# Fitting a minibinder to a bacterial ferredoxin

An isoleucine stood out at this site: a branched, oily side chain in a loop, not far from a helix crowded with acidic residues. It belonged to the target, a bacterial 2Fe-2S ferredoxin, and facing it was a minibinder of 77 residues. Nothing was measured in a lab; every structure and every outcome came from computer prediction.

The target sequence: MKAINITFTFQDGQPDQTHVAAEGESVLDVALNNNIQLQHNCGGVCGCSTCHVYIEQGENDLPEISDAEEDFIDRAENPRINSRLACQCVVQGGTSDLVVRIPPQHFLGH

The starting binder: PPLASEEEIKEFIQIFKDHIKEQGLAETRAGAGALREFRKSLRKLVIEGKATLAALRKLLTKYKKLVLVLKKIMEAQ

Computed backbone of the complex, before any changes:
């Protein structure tokens, strides 16, 4: 059974954290299971439209981004070309180690 | 004419990402938006069975020019 490491870096200056992720877990799952604060407003339609993160390493091994995810990212504050929704970043059998940067979480309008 | 492979499609996306970075727009809404529109247009070609290498090169050229225009607009402000 192959597991990967996800290293979370924090734009607000928190120290880096590295956690093990198994196939089938999303970046959001791993973050929440390890008590990392990441917004995830789920209205029952889409998984997590507010779970915006930046993928600093390993993006090419993640599931292909959909048009729906693209539209949610357009609503994020400070979108970048490496923006993804953490709930859509599901670890697969061929996924390499990930580096994920968490934007600030304590004020939605900022 | 043969359709581009999944690997070739990923390479075209990476080339465009690199172009956005070279123009200094990687961390801007304009750059993120340009990438979004490029990927949506590319996915449309794939769905329609029209994603040949020639079609992808043409799309890439169009969007590279768009990024240069966006850069000039942002520099004028």

That isoleucine was the target's I81. In the starting model, the binder gathered K17, I20 and K21 from its first helix, A26 from the following loop and L35 from its second helix around it. Further along the second helix, R36, R39, K40 and R43 faced the target's acidic D67, E70, D71 and D74. Each trial made one edit to the best design so far, the incumbent, and was compared with it.

## 1. R39S

The R39S variant was predicted to engage the target far less strongly than the incumbent did. The binder's R39 had rested against the target's I65 and formed a salt bridge with E70. With serine, the model could not place the binder reliably. Serine has neither the reach nor the charge of arginine, so both interactions were probably forfeited.

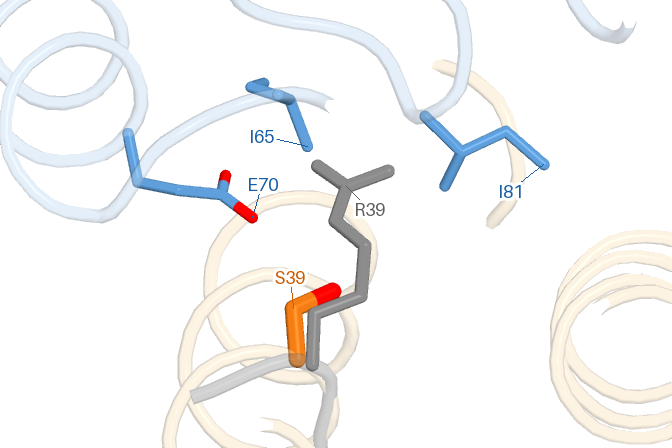
R39S laid onto the earlier pose near the target's I65, E70 and I81, with the old side chain in gray, the new one in orange and target residues in blue. Dashes in these pictures mark polar contacts in a single prediction; the discussion ignores those that don't recur across predictions.

## 2. K21F

Modelled with the target, K21F appeared to be a much weaker binder. K21, in the binder's first helix, had leaned on the target's I81, and the variant found no dependable pose. An aromatic ring might seem a natural partner for isoleucine, but it may have been too broad and rigid for a spot held by a flexible chain.

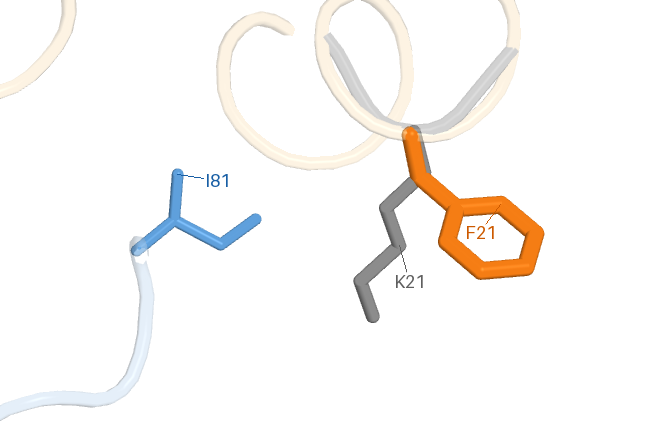
K21F laid onto the earlier pose, beside the target's I81.

## 3. P1S

The P1S form gripped the target more tightly in the prediction and became the incumbent. Neither proline nor serine at the binder's N-terminus made lasting contact with the target, so the contacts did not explain the gain.

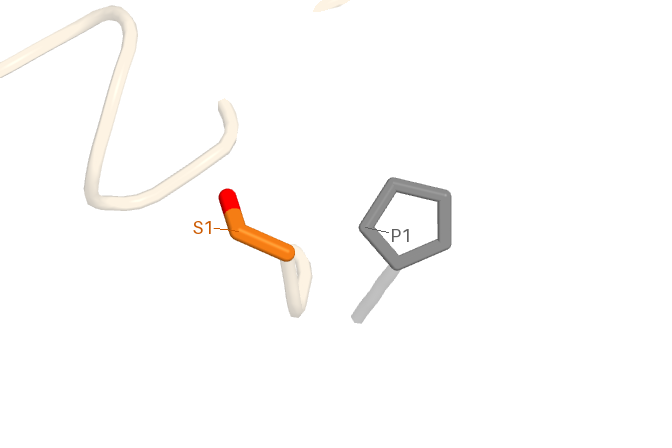
P1S, with the old binder laid onto the new pose and no target residue close enough to draw.

## 4. I20W

The binder with I20W was expected to bind far less avidly than the incumbent. I20, in the first helix, had made a hydrophobic contact with the target's I81. With tryptophan, no trustworthy complex emerged. The new residue was also hydrophobic, so the likelier trouble was size: its double ring may have crowded the cluster around I81.

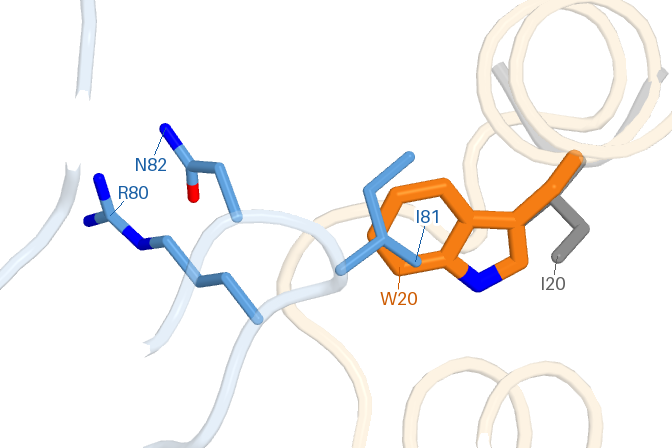
I20W laid onto the earlier pose, near the target's R80, I81 and N82.

## 5. R36E

R36E was computed to engage the target far less strongly. In the incumbent, the binder's R36 lay against the target's E70 and D74 and made salt bridges with D71 and D74. Glutamate left the binder's placement uncertain. It brought a negative charge up to a row of carboxylates, where repulsion was the plausible result.

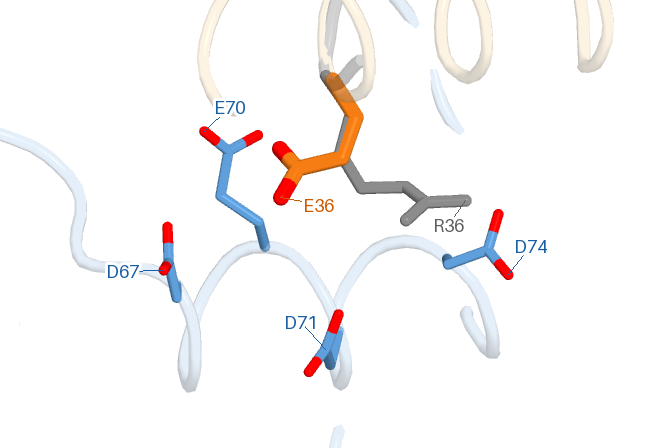
R36E laid onto the earlier pose, facing the target's D67, E70, D71 and D74.

## 6. R36N

In the model, R36N looked like a much weaker binder, again without a reliable pose. Asparagine is neutral, so charge repulsion could not account for this result. Short and polar, it probably replaced neither the arginine's salt bridges nor the surface it had laid against the target's E70 and D74.

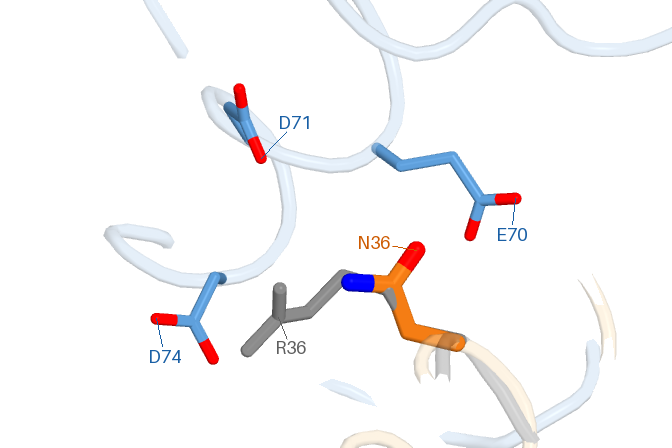
R36N laid onto the earlier pose, facing the target's E70, D71 and D74.

## 7. E27D

The predicted grip of the E27D form was about as tight as the incumbent's, and the edit was not kept. E27, in the binder's loop, had both touched the target's R80 and formed a salt bridge with it. Aspartate, one carbon shorter, kept the touch but lost the bridge, which suggested that the bridge itself contributed little.

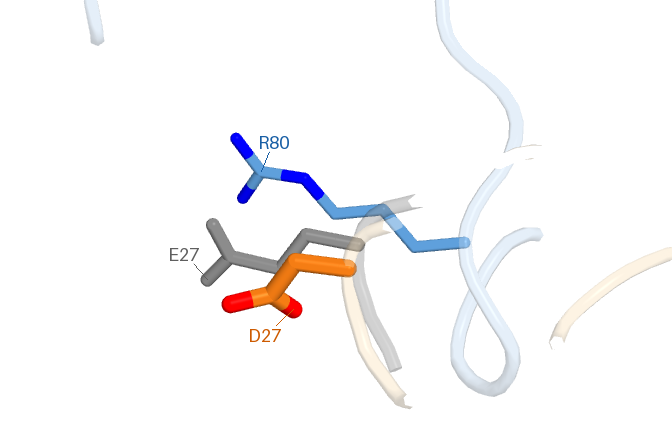
E27D beside the target's R80.

## 8. K21Q

With K21Q, the binder was expected to bind about as avidly as before, and the incumbent stayed. Glutamine gave up the lysine's contact with the target's I81 at no evident cost. That contact therefore seemed dispensable, and the earlier phenylalanine had more likely introduced a problem than removed something essential.

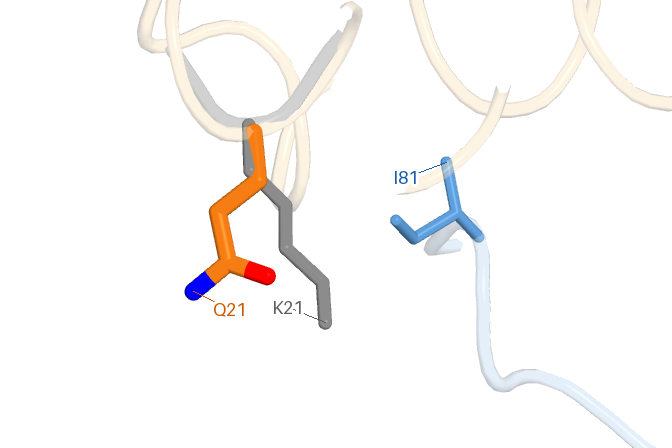
K21Q beside the target's I81.

## 9. E37K

The E37K variant was predicted to engage the target more strongly and took over as incumbent, carrying P1S with it. Position 37, in the binder's second helix, had no persistent target contact with either residue. Exchanging a negative charge for a positive one may have improved long-range attraction to the acidic site, though no direct contact showed this.

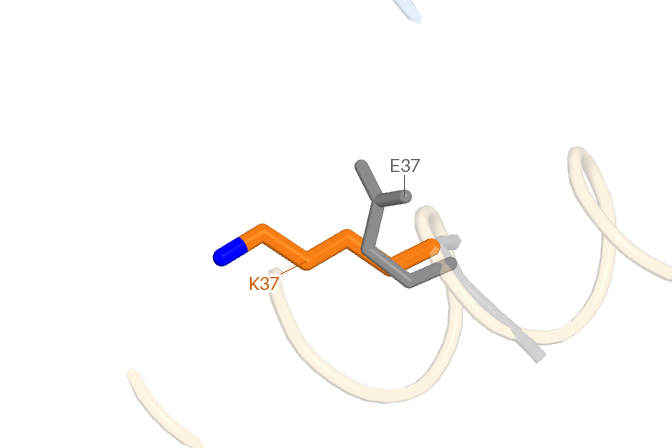
E37K, with no target residue close enough to draw.

## 10. A26R

Modelled in the complex, A26R was seemingly a far weaker binder. A26, in the binder's loop, had nestled against the target's I81 and shared a backbone-to-backbone hydrogen bond with it. Arginine preserved both interactions and added a salt bridge to the target's E56. The contacts thus offered no explanation for the loss, and an extra salt bridge was no guarantee of a better design.

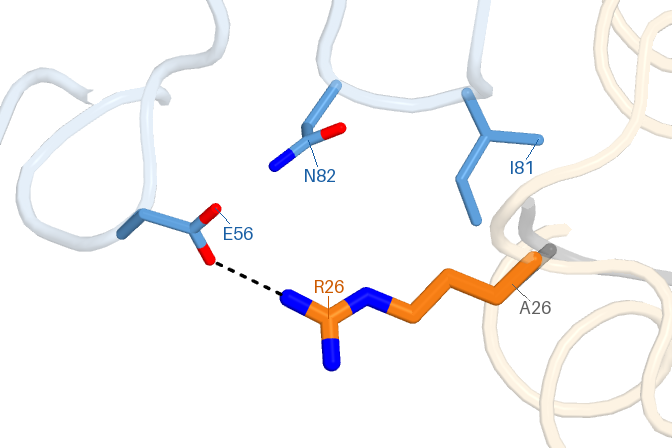
A26R near the target's E56, I81 and N82.

## 11. L35M

The L35M form held the target much less tightly in the prediction. Leucine and methionine at this second-helix position both touched the target's I81, so no missing contact accounted for the drop. Perhaps branched leucine filled the space more snugly than the slender, more mobile methionine could.

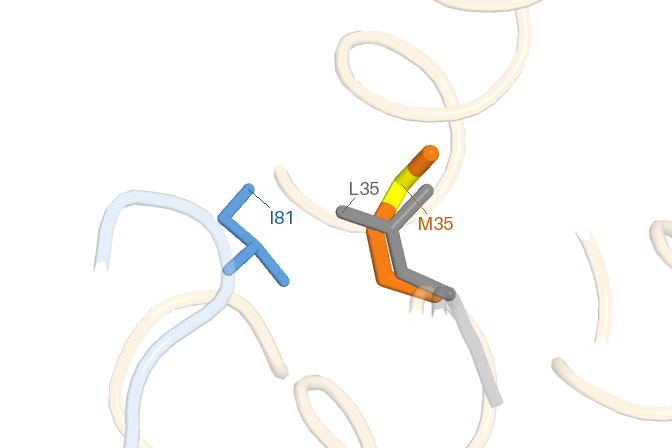
L35M beside the target's I81.

## 12. R39I

The binder with R39I was expected to bind far less avidly. The incumbent's R39 lay along the target's I65 and E70 while pairing with the charge of E70. With isoleucine, the model settled on no convincing arrangement. A hydrophobic group might have suited I65, but it could not supply the salt bridge and, like serine, lacked the length.

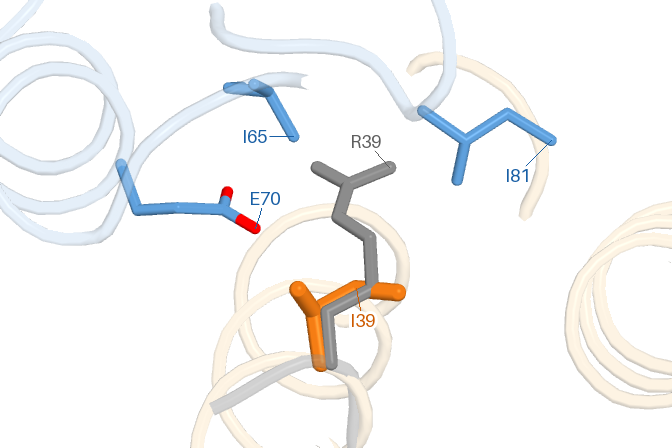
R39I laid onto the earlier pose, near the target's I65, E70 and I81.

## 13. R36I

R36I was predicted to engage the target far more strongly, and it joined P1S and E37K in the new incumbent. By this stage the binder's R36 lay against the target's E70 and D74, with a salt bridge to D74. Isoleucine lost the bridge but stayed in contact with both residues.

Acidic side chains have carbon stems as well as charged tips, and a compact hydrophobic group can rest against those stems. That reading also fitted glutamate and asparagine, which had offered polar ends where nonpolar surface was apparently preferred.

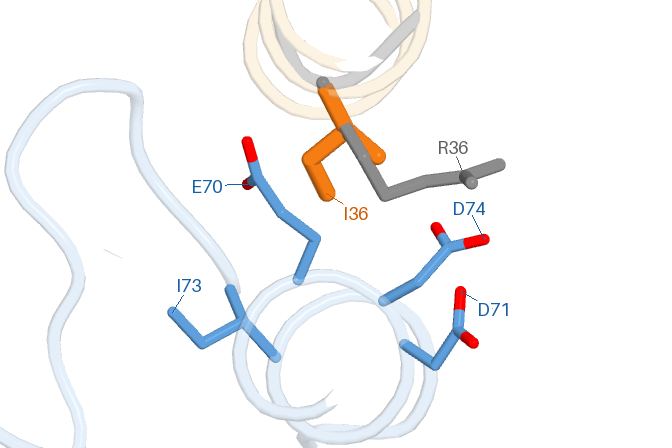
R36I among the target's E70, D71, I73 and D74.

## 14. K40H

In the model, K40H appeared to be a much weaker binder. K40, in the second helix, had stretched along the target's D67 and E70 and formed a salt bridge with D71. The histidine variant could not be positioned with confidence. Being shorter and mostly uncharged at neutral pH, histidine was probably a poor substitute amid these acids.

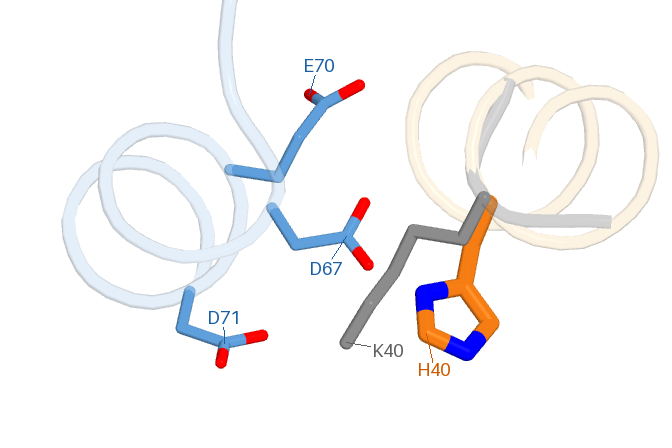
K40H laid onto the earlier pose, facing the target's D67, E70 and D71.

## 15. R43Q

The computed grip of the R43Q form was far looser. The binder's R43 had hydrogen-bonded to the backbone of the target's I65 and made salt bridges with D67 and E70. Glutamine sustained none of these, and the binder's K40 also lost its close contact with D67 and E70. The arginine seemed to anchor this stretch of helix, helping to hold its neighbour in place.

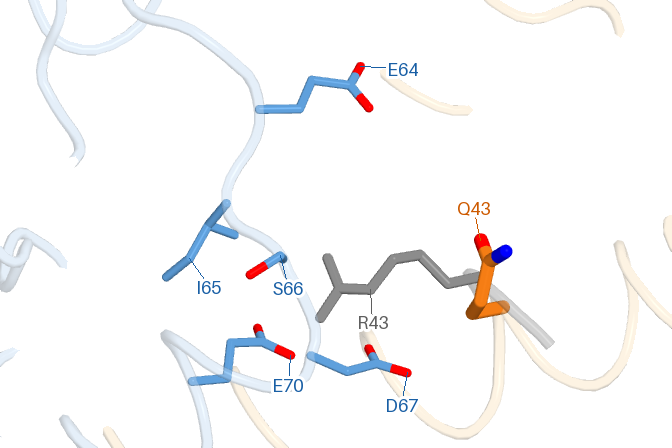
R43Q near the target's E64, I65, S66, D67 and E70.

## 16. R39V

With R39V, the binder was expected to bind far less avidly, and its pose was unresolved. Valine presumably could not reproduce the arginine's contacts with the target's I65 and E70, least of all the salt bridge. Serine, isoleucine and valine had now told the same story: this position appeared to need length, positive charge or both, although these edits could not separate the two.

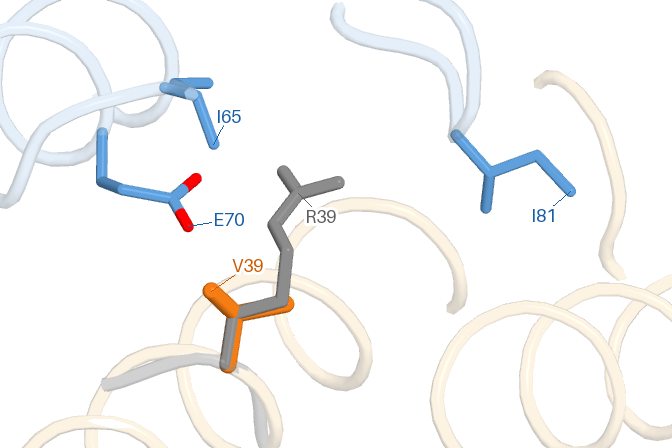
R39V laid onto the earlier pose, near the target's I65, E70 and I81.

## 17. E27A

The E27A variant was predicted to engage the target far less strongly. In this incumbent, the binder's E27 touched the target's R80 without a salt bridge. Alanine lost that contact, and the binder's K40 slipped away from the target's D67. Since aspartate had been tolerated earlier, what mattered was probably reaching R80, keeping a negative charge near it, or both.

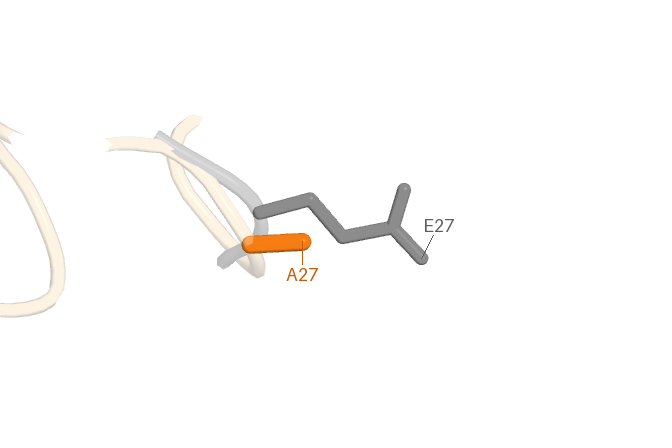
E27A, with the old binder laid onto the new pose and no target residue close enough to draw.

## 18. E6K

Modelled with the target, E6K seemed about the same as a binder, so the incumbent remained. Position 6, in the first helix, made no consistent target contact before or after. The same charge reversal had helped at position 37, so any electrostatic benefit apparently depended on where the charge sat.

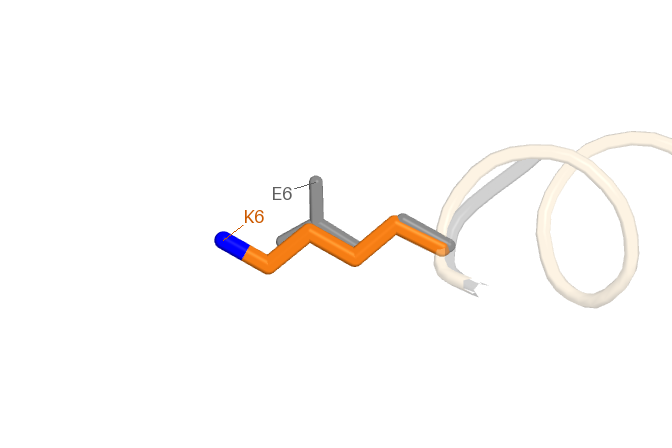
E6K, with no target residue close enough to draw.

## What the predictions favored

The best design carried P1S/E37K/R36I. It was predicted to bind far better than the start, with a confidently modelled interface, and R36I was the largest step.

Its sequence: SPLASEEEIKEFIQIFKDHIKEQGLAETRAGAGALIKFRKSLRKLVIEGKATLAALRKLLTKYKKLVLVLKKIMEAQ

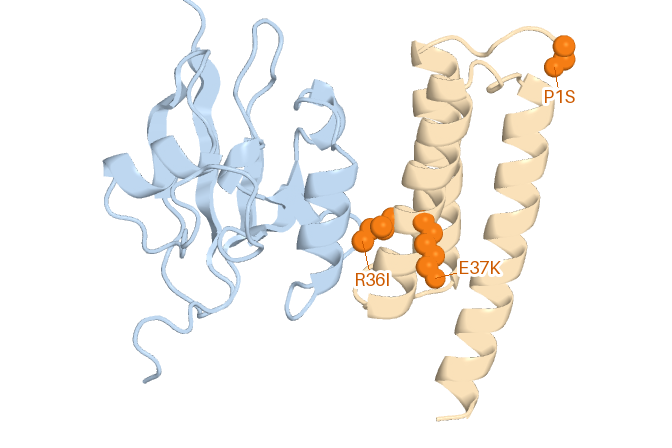
The whole final complex, with the target in pale blue, the binder in pale orange and the side chains that differ from the start as orange spheres.

Around the target's I81, the predictions favored a close fit from the binder's I20, A26 and L35, with A26 adding a backbone hydrogen bond. Tryptophan at 20, arginine at 26 and even methionine at 35 were edits to avoid. Position 21 accepted lysine or glutamine but not phenylalanine, and position 27 did best with an acidic side chain against the target's R80.

Other contacts persisted but were never tested by an edit. The binder's K17 paired with the target's E59, R29 hydrogen-bonded to the backbone of the target's D74, A76 and E77, and A32 sat against the target's P79 and R80.

Along the target's acidic stretch, the predictions favored long, positive side chains at binder positions 39, 40 and 43, reaching D67, E70 and D71, and every shorter, neutral replacement tried there was heavily penalized. Lysine was also preferred to glutamate at nearby position 37. Position 36 was the exception: against the target's E70 and D74, hydrophobic isoleucine was favored over arginine, while glutamate and asparagine were to be avoided.